The binder covers a largely helical face of bacterial large ribosomal subunit protein bL9, where exposed hydrophobic side chains lie among charged ones. It is a 78-residue minibinder that lays two helices against this surface. Every structure and binding effect described here is a computational prediction, not a measurement.

Target sequence: MKVIFLKDFENKGKRGEIKEVKDGFARNFLIPQQIAIEATPSNIRMIEEMEKVAKRKREKKLKQAKEIKKKLKETSITINIKAGQDDKLFGAITSEMIAEAIKKQTNLEIDRHQIVLEEPIKKLGIYKIPVRLAEGIEGEIKVWVVREK

Starting binder: QRKLFEAMVEIMVDFMEKMEEIEERIEEIEEEEEEGGGEEARRERRRLLREYRRIKALARIFFALLQLYLKNQKKDDQ

The two are predicted to dock like this:
Amino acid sequence: MKVIFLKDFENKGKRGEIKEVKDGFARNFLIPQQIAIEATPSNIRMIEEMEKVAKRKREKKLKQAKEIKKKLKETSITINIKAGQDDKLFGAITSEMIAEAIKKQTNLEIDRHQIVLEEPIKKLGIYKIPVRLAEGIEGEIKVWVVREK
Amino acid sequence: QRKLFEAMVEIMVDFMEKMEEIEERIEEIEEEEEEGGGEEARRERRRLLREYRRIKALARIFFALLQLYLKNQKKDDQ
């Protein structure tokens, strides 16, 4: 039986691949689990159109991510926070605080999960924080952590 | 009619993208649980699994509607 894979499945098939498989494997596992469907002309046409739409959306996302990456490179943000005499913060700066500062100061919508911060910032200084924008595209935002007067 | 089909396909792609996002989030939470994550990580994982099942069920229905639409369109073209 010929099937078309809806998603990657181990070494047996890749998403969008049309492949001959044993009838029992298709009927009793791949199709019920929605890993693949029968490669009928209607189903092939449907999958081809879905691939076109997904490709177009990825290209648009990639273009937007590159624009945001360029804007992030040209921009820095400032976070004012209370600190002691040894430059240690009384609190910490989190991904959420950075995302909010980006929105307020640059009007870019960056989700806190896009901010790559292994641990909260606990000292004054200048930080270059990676930002995930799209698959394979990572930007960087300069964050000025300065003493609140 | 062709614009309807394209719109339905776009919705289907949106469902699949949302499912992928939830899968990635679940994998992150599973890593947190292995590193000693608490009850909050377990509750979040359960919430995401419920959302995933709902979206998968809707996607399954919508996929069947797409197949039916194509079957009827082929009949009209003949």

## Mutant 1: Two valines

Val9→Trp and Val13→Tyr replace first-helix valines that rest on the target's Met50 and Val53, with Val9 also touching Glu49 and Val13 touching Ala54. Predicted binding drops sharply, and the starting binder remains the working design. The mutant finds no reliable docking position, probably because these closely packed sites cannot fit both rings.

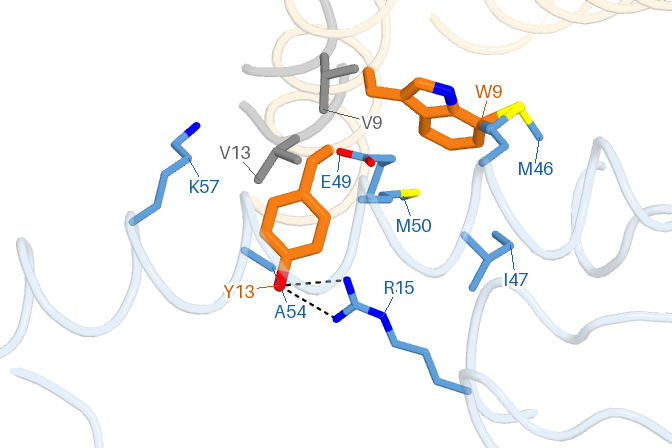
Val9→Trp and Val13→Tyr near the target's Glu49, Met50 and Ala54, with old side chains gray, new ones orange and target residues blue. In every panel, a dashed line is a polar contact in that particular model; the text goes by what most predictions agree on, which may be fewer bonds.

## Mutant 2: Positions 17 and 63

Glu17→Lys alters a salt-bridge partner of the target's Lys57, while Phe63→Met removes a ring lying against its Ile37 and Met46. The binder is predicted to hold on far more loosely than the working design. Again the pose is uncertain. Charge repulsion or poorer packing could be responsible; this pair cannot separate them.

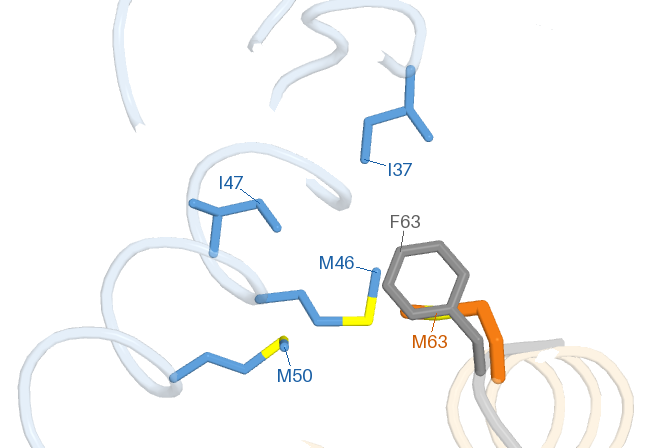
Phe63→Met, laid onto the earlier pose, near the target's Ile37 and Met46.

## Mutant 3: Positions 14 and 73

Asp14→Tyr replaces another partner of the target's Lys57, and Gln73→Trp changes a residue with no lasting contact. Together they reduce predicted binding. Tyr14 only grazes Lys57. Trp73 lies against the target's Arg45, but the binder's Lys74 also approaches that like charge. The new packing apparently cannot offset the lost salt bridge and added repulsion.

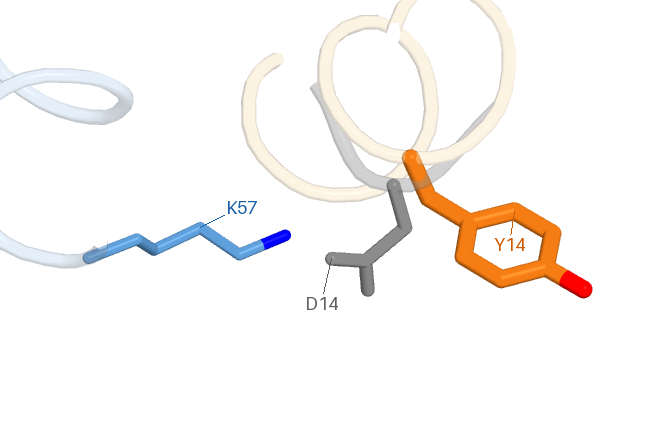
Asp14→Tyr beside the target's Lys57.

## Mutant 4: Position 16

Met16→Glu puts an acid where the binder touched the target's Met50. This increases predicted affinity, and the mutant becomes the working design. Glu16 takes over the salt bridge to the target's Arg15 from the binder's Glu20, and the binder's Arg25 now meets the target's His113. Position 16 may simply be better placed to reach Arg15, while binder residues 9, 12 and 13 still cover Met50.

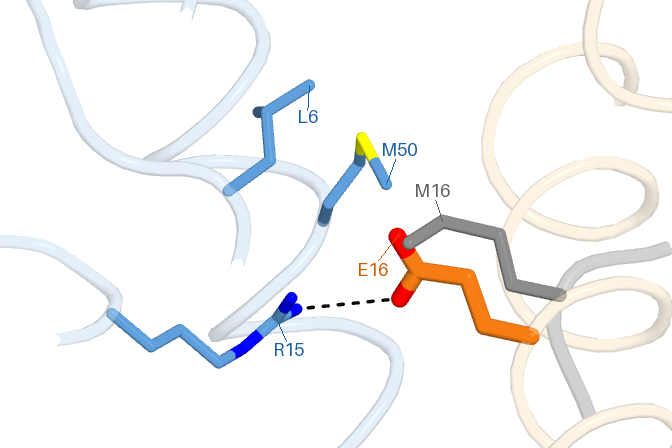
Met16→Glu among the target's Leu6, Arg15 and Met50.

## Mutant 5: Positions 28 and 66

Glu28→Phe changes a residue without a steady partner, and Leu66→Phe enlarges one touching the target's Met46. In the modelled complex this mutant binds more favorably, and both edits are carried forward. Phe28 rests on the target's His113, Phe66 stays on Met46, and the binder's Glu32 pairs with the target's Arg112. Some contacts lapse, including binder Glu17's bridge to Lys61. Broader hydrophobic coverage plausibly helps, though neither ring can be credited alone.

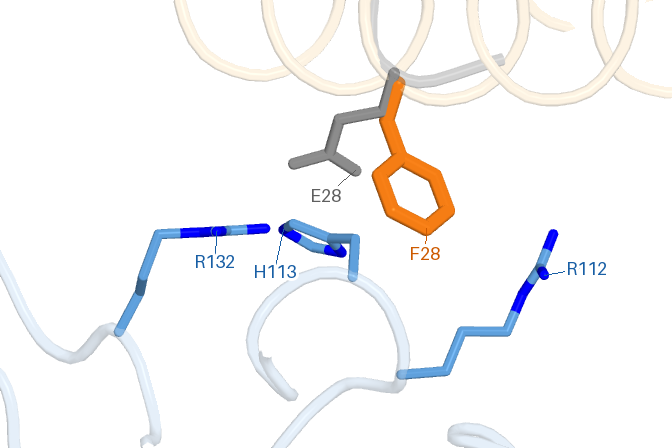
Glu28→Phe near the target's Arg112, His113 and Arg132, with the old binder laid onto the new pose.

## Mutant 6: Position 17

Glu17→Lys, now on its own, reverses the charge of a residue that packs and pairs with the target's Lys57. Computed binding falls steeply. Lys17 keeps no stable contact, presumably repelled by the target's Lys57 and Lys61. This edit could account for much of mutant 2's loss.

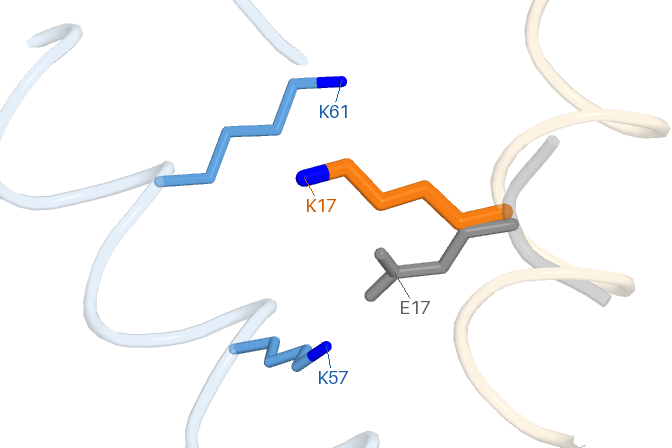
Glu17→Lys near the target's Lys57 and Lys61.

## Mutant 7: Position 63

Phe63→Leu shrinks a side chain that touches the target's Leu6, Gln34, Ile37 and Met46. The binder is expected to hold on about as tightly as the working design, which stays unchanged. Leu63 keeps Gln34 and Met46, and the binder's Arg60 gains a backbone hydrogen bond to Gln34. The ring's extra reach seems dispensable.

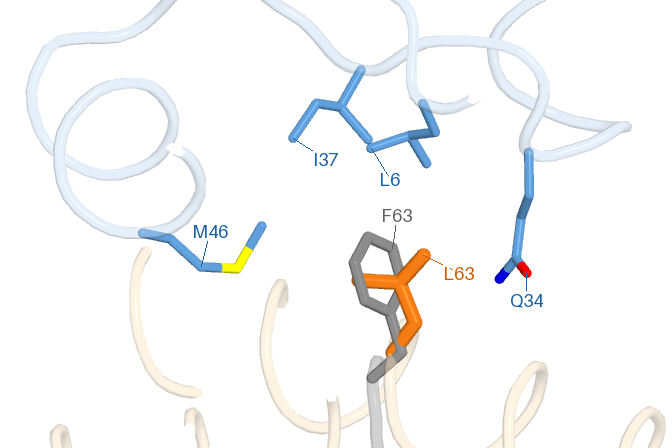
Phe63→Leu among the target's Leu6, Gln34, Ile37 and Met46.

## Mutant 8: Positions 10 and 28

Glu10→Met removes an acid that touches the target's Val53 and pairs with Lys57; Phe28→Tyr adds a hydroxyl to the ring on its His113. The pair leaves predicted binding about where it was and is not kept. Tyr28 preserves the ring contact, while Met10 only brushes Val53. Glu10's bridge may be expendable because the binder's Asp14 and Glu17 also serve Lys57.

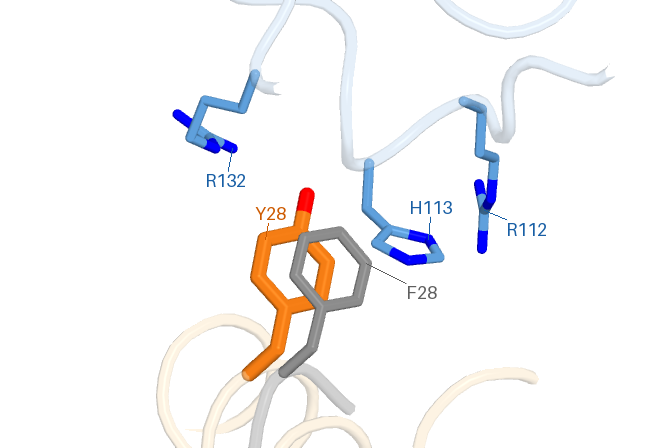
Phe28→Tyr near the target's Arg112, His113 and Arg132.

## Mutant 9: Positions 16 and 70

Glu16→Tyr replaces the partner of the target's Arg15, and Leu70→Lys charges a side chain lying on its Ser42 and Met46. Introducing both greatly decreases predicted affinity. Tyr16 touches the target's Leu6 and Met50 and hydrogen-bonds to Gln34, while Lys70 hydrogen-bonds to Ser42. These gains seem poor compensation for losing salt bridges to Arg15, Lys57 and Arg112, along with some cover on Met46.

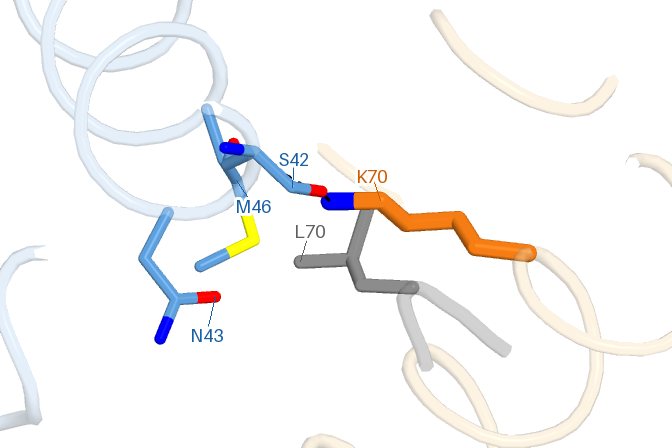
Leu70→Lys near the target's Ser42, Asn43 and Met46.

## Mutant 10: Positions 5 and 10

Phe5→Leu trims a ring spanning the target's Arg45, Met46 and Glu49, and Glu10→Lys reverses the charge beside its Val53 and Lys57. In the model, this mutant binds far less favorably than the working design. Neither new residue holds a contact. Leucine may be too short, and lysine is probably repelled by Lys57.

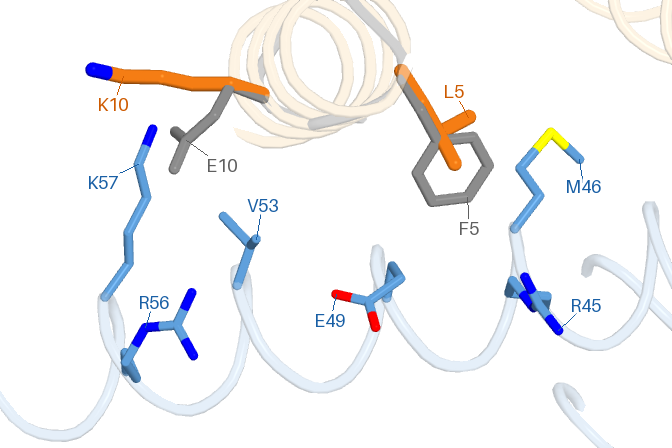
Phe5→Leu and Glu10→Lys along the target's Arg45, Met46, Glu49, Val53 and Lys57.

## Mutant 11: Positions 10 and 66

Glu10→His changes the same neighbor of the target's Val53 and Lys57, while Phe66→Gln makes a contact with its Met46 polar. Predicted binding drops. His10 still touches Val53, without the salt bridge, and Gln66 still touches Met46. Since mutant 8 tolerated losing that bridge, I suspect the amide against methionine, though histidine may contribute.

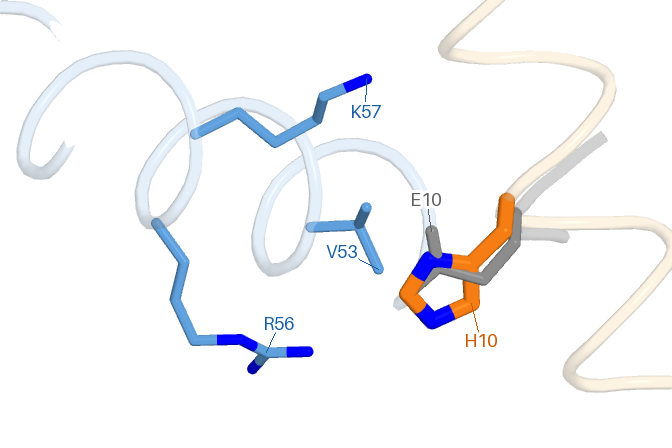
Glu10→His near the target's Val53, Arg56 and Lys57.

## Mutant 12: Positions 25 and 66

Arg25→Trp replaces a residue that just grazes the target's His113, and Phe66→Leu restores the original contact with its Met46. The predicted grip is about as tight as before, so neither edit is kept. Trp25 lies on the target's Asp111 and His113, while the binder's Phe28 moves from His113 to Arg132 and its Glu44 replaces Glu32 as Arg112's partner. Leu66 still meets Met46. Contacts appear to be traded with little net gain.

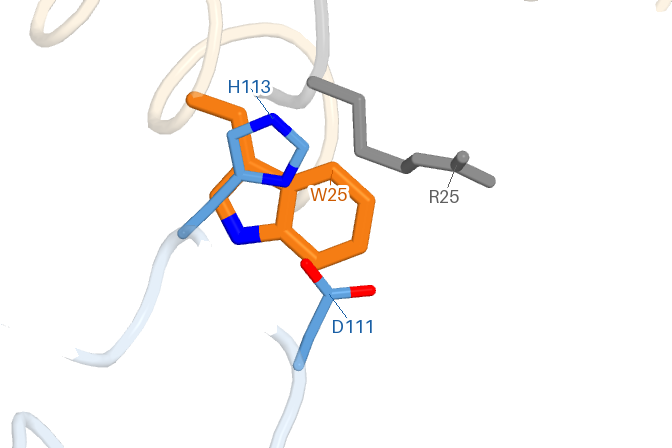
Arg25→Trp beside the target's Asp111 and His113.

## Mutant 13: Positions 12 and 60

Met12→Leu alters a contact with the target's Met50, and Arg60→Thr shortens a residue that touches its Gln34 and hydrogen-bonds to the Pro32 backbone. Computed binding is essentially unchanged, and the working design stands. Leu12 still covers Met50, and Thr60 makes a backbone hydrogen bond with Gln34, suggesting that arginine is not essential here.

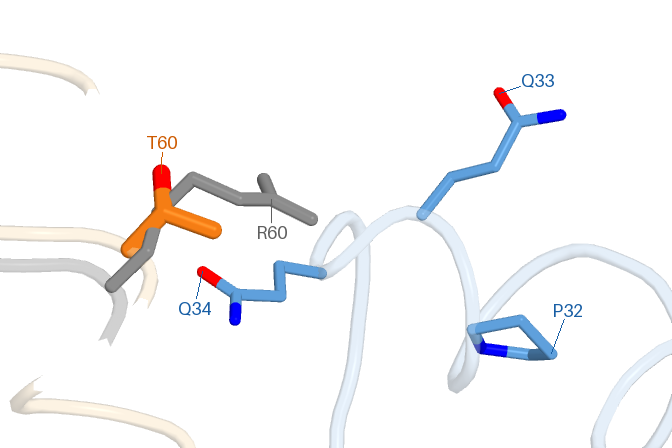
Arg60→Thr near the target's Pro32, Gln33 and Gln34.

## Mutant 14: Positions 25 and 63

Arg25→Lys changes the residue skimming the target's His113, and Phe63→Leu again removes the ring on its Leu6, Gln34, Ile37 and Met46. The pair raises predicted affinity and enters the working design. Lys25 bridges to the target's Asp111 and packs against His113, which the binder's Ile29 now also touches. Binder Glu44 and Glu17 gain bridges to Arg112 and Lys61, respectively. Leu63 keeps Gln34 and Met46; as it was neutral alone, Lys25 is the likelier source of the gain.

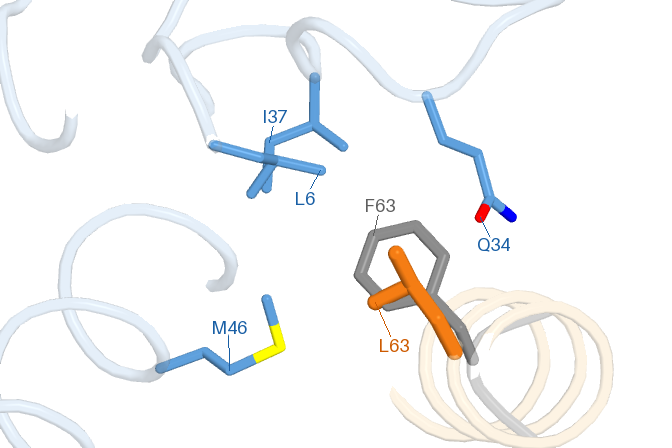
Phe63→Leu against the target's Gln34 and Met46, with Leu6 and Ile37 nearby.

## Mutant 15: Positions 12 and 14

Met12→Arg brings a charge to the contact with the target's Met50, and Asp14→Asn neutralizes a partner of its Lys57. The modelled complex is much less favorable. Arg12 still touches Met50 and hydrogen-bonds to the target's Gln34, while Asn14 offers Lys57 only a hydrogen bond. Partly burying a charge and giving up a salt bridge could both be costly.

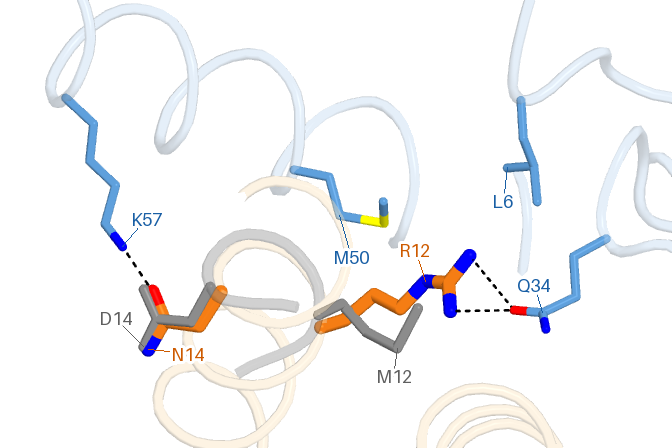
Met12→Arg and Asp14→Asn near the target's Gln34, Met50 and Lys57.

## Mutant 16: Position 12

Met12→Leu, this time alone, swaps the side chain on the target's Met50. Predicted binding holds steady, and Met12 stays. Leu12 makes the same contact, so either hydrophobic residue seems adequate.

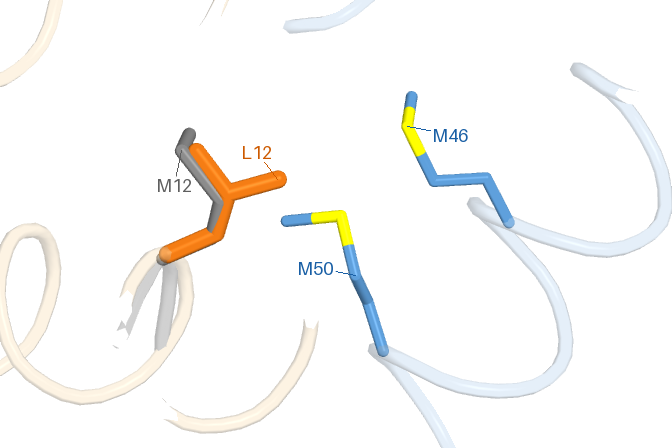
Met12→Leu near the target's Met46 and Met50.

## What this target wants

The best design overall is mutant 14, carrying Met16→Glu, Arg25→Lys, Glu28→Phe, Phe63→Leu and Leu66→Phe. It is predicted to bind far better than the starting binder, with a confidently modelled interface.

Final binder: QRKLFEAMVEIMVDFEEKMEEIEEKIEFIEEEEEEGGGEEARRERRRLLREYRRIKALARIFLALFQLYLKNQKKDDQ

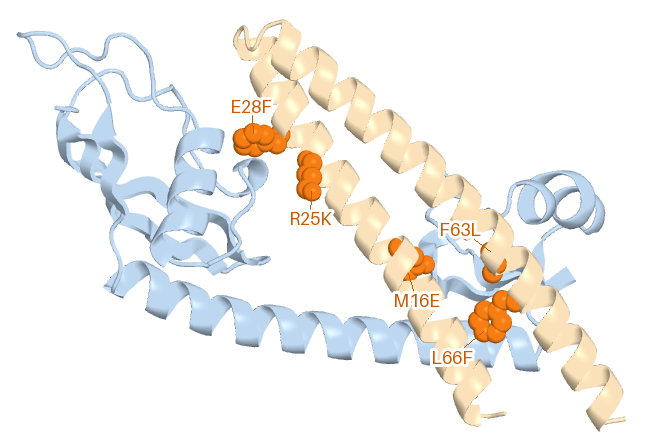
The final complex, with the target pale blue, the binder pale orange and the changed side chains as orange spheres.

The predictions favor hydrophobic cover over the target's Met46, Met50 and Val53. On the binder, that means Phe5, compact valines at 9 and 13, methionine or leucine at 12, phenylalanine or leucine at 63 and 66, and Leu70, although several of these were changed only in pairs.

Around that core, they favor complementary charges: binder Glu16 for the target's Arg15, Asp14 and Glu17 for its Lys57 and Lys61 patch, and Glu32 and Glu44 for its Arg112. Binder Lys25 suits the target's Asp111, with an aromatic ring at 28 against His113.

The models argue against bulky rings at both 9 and 13, polar or charged replacements over the methionines, and removing the acids at 14 and 16. The clearest thing to avoid is a positive charge facing the target's Lys57.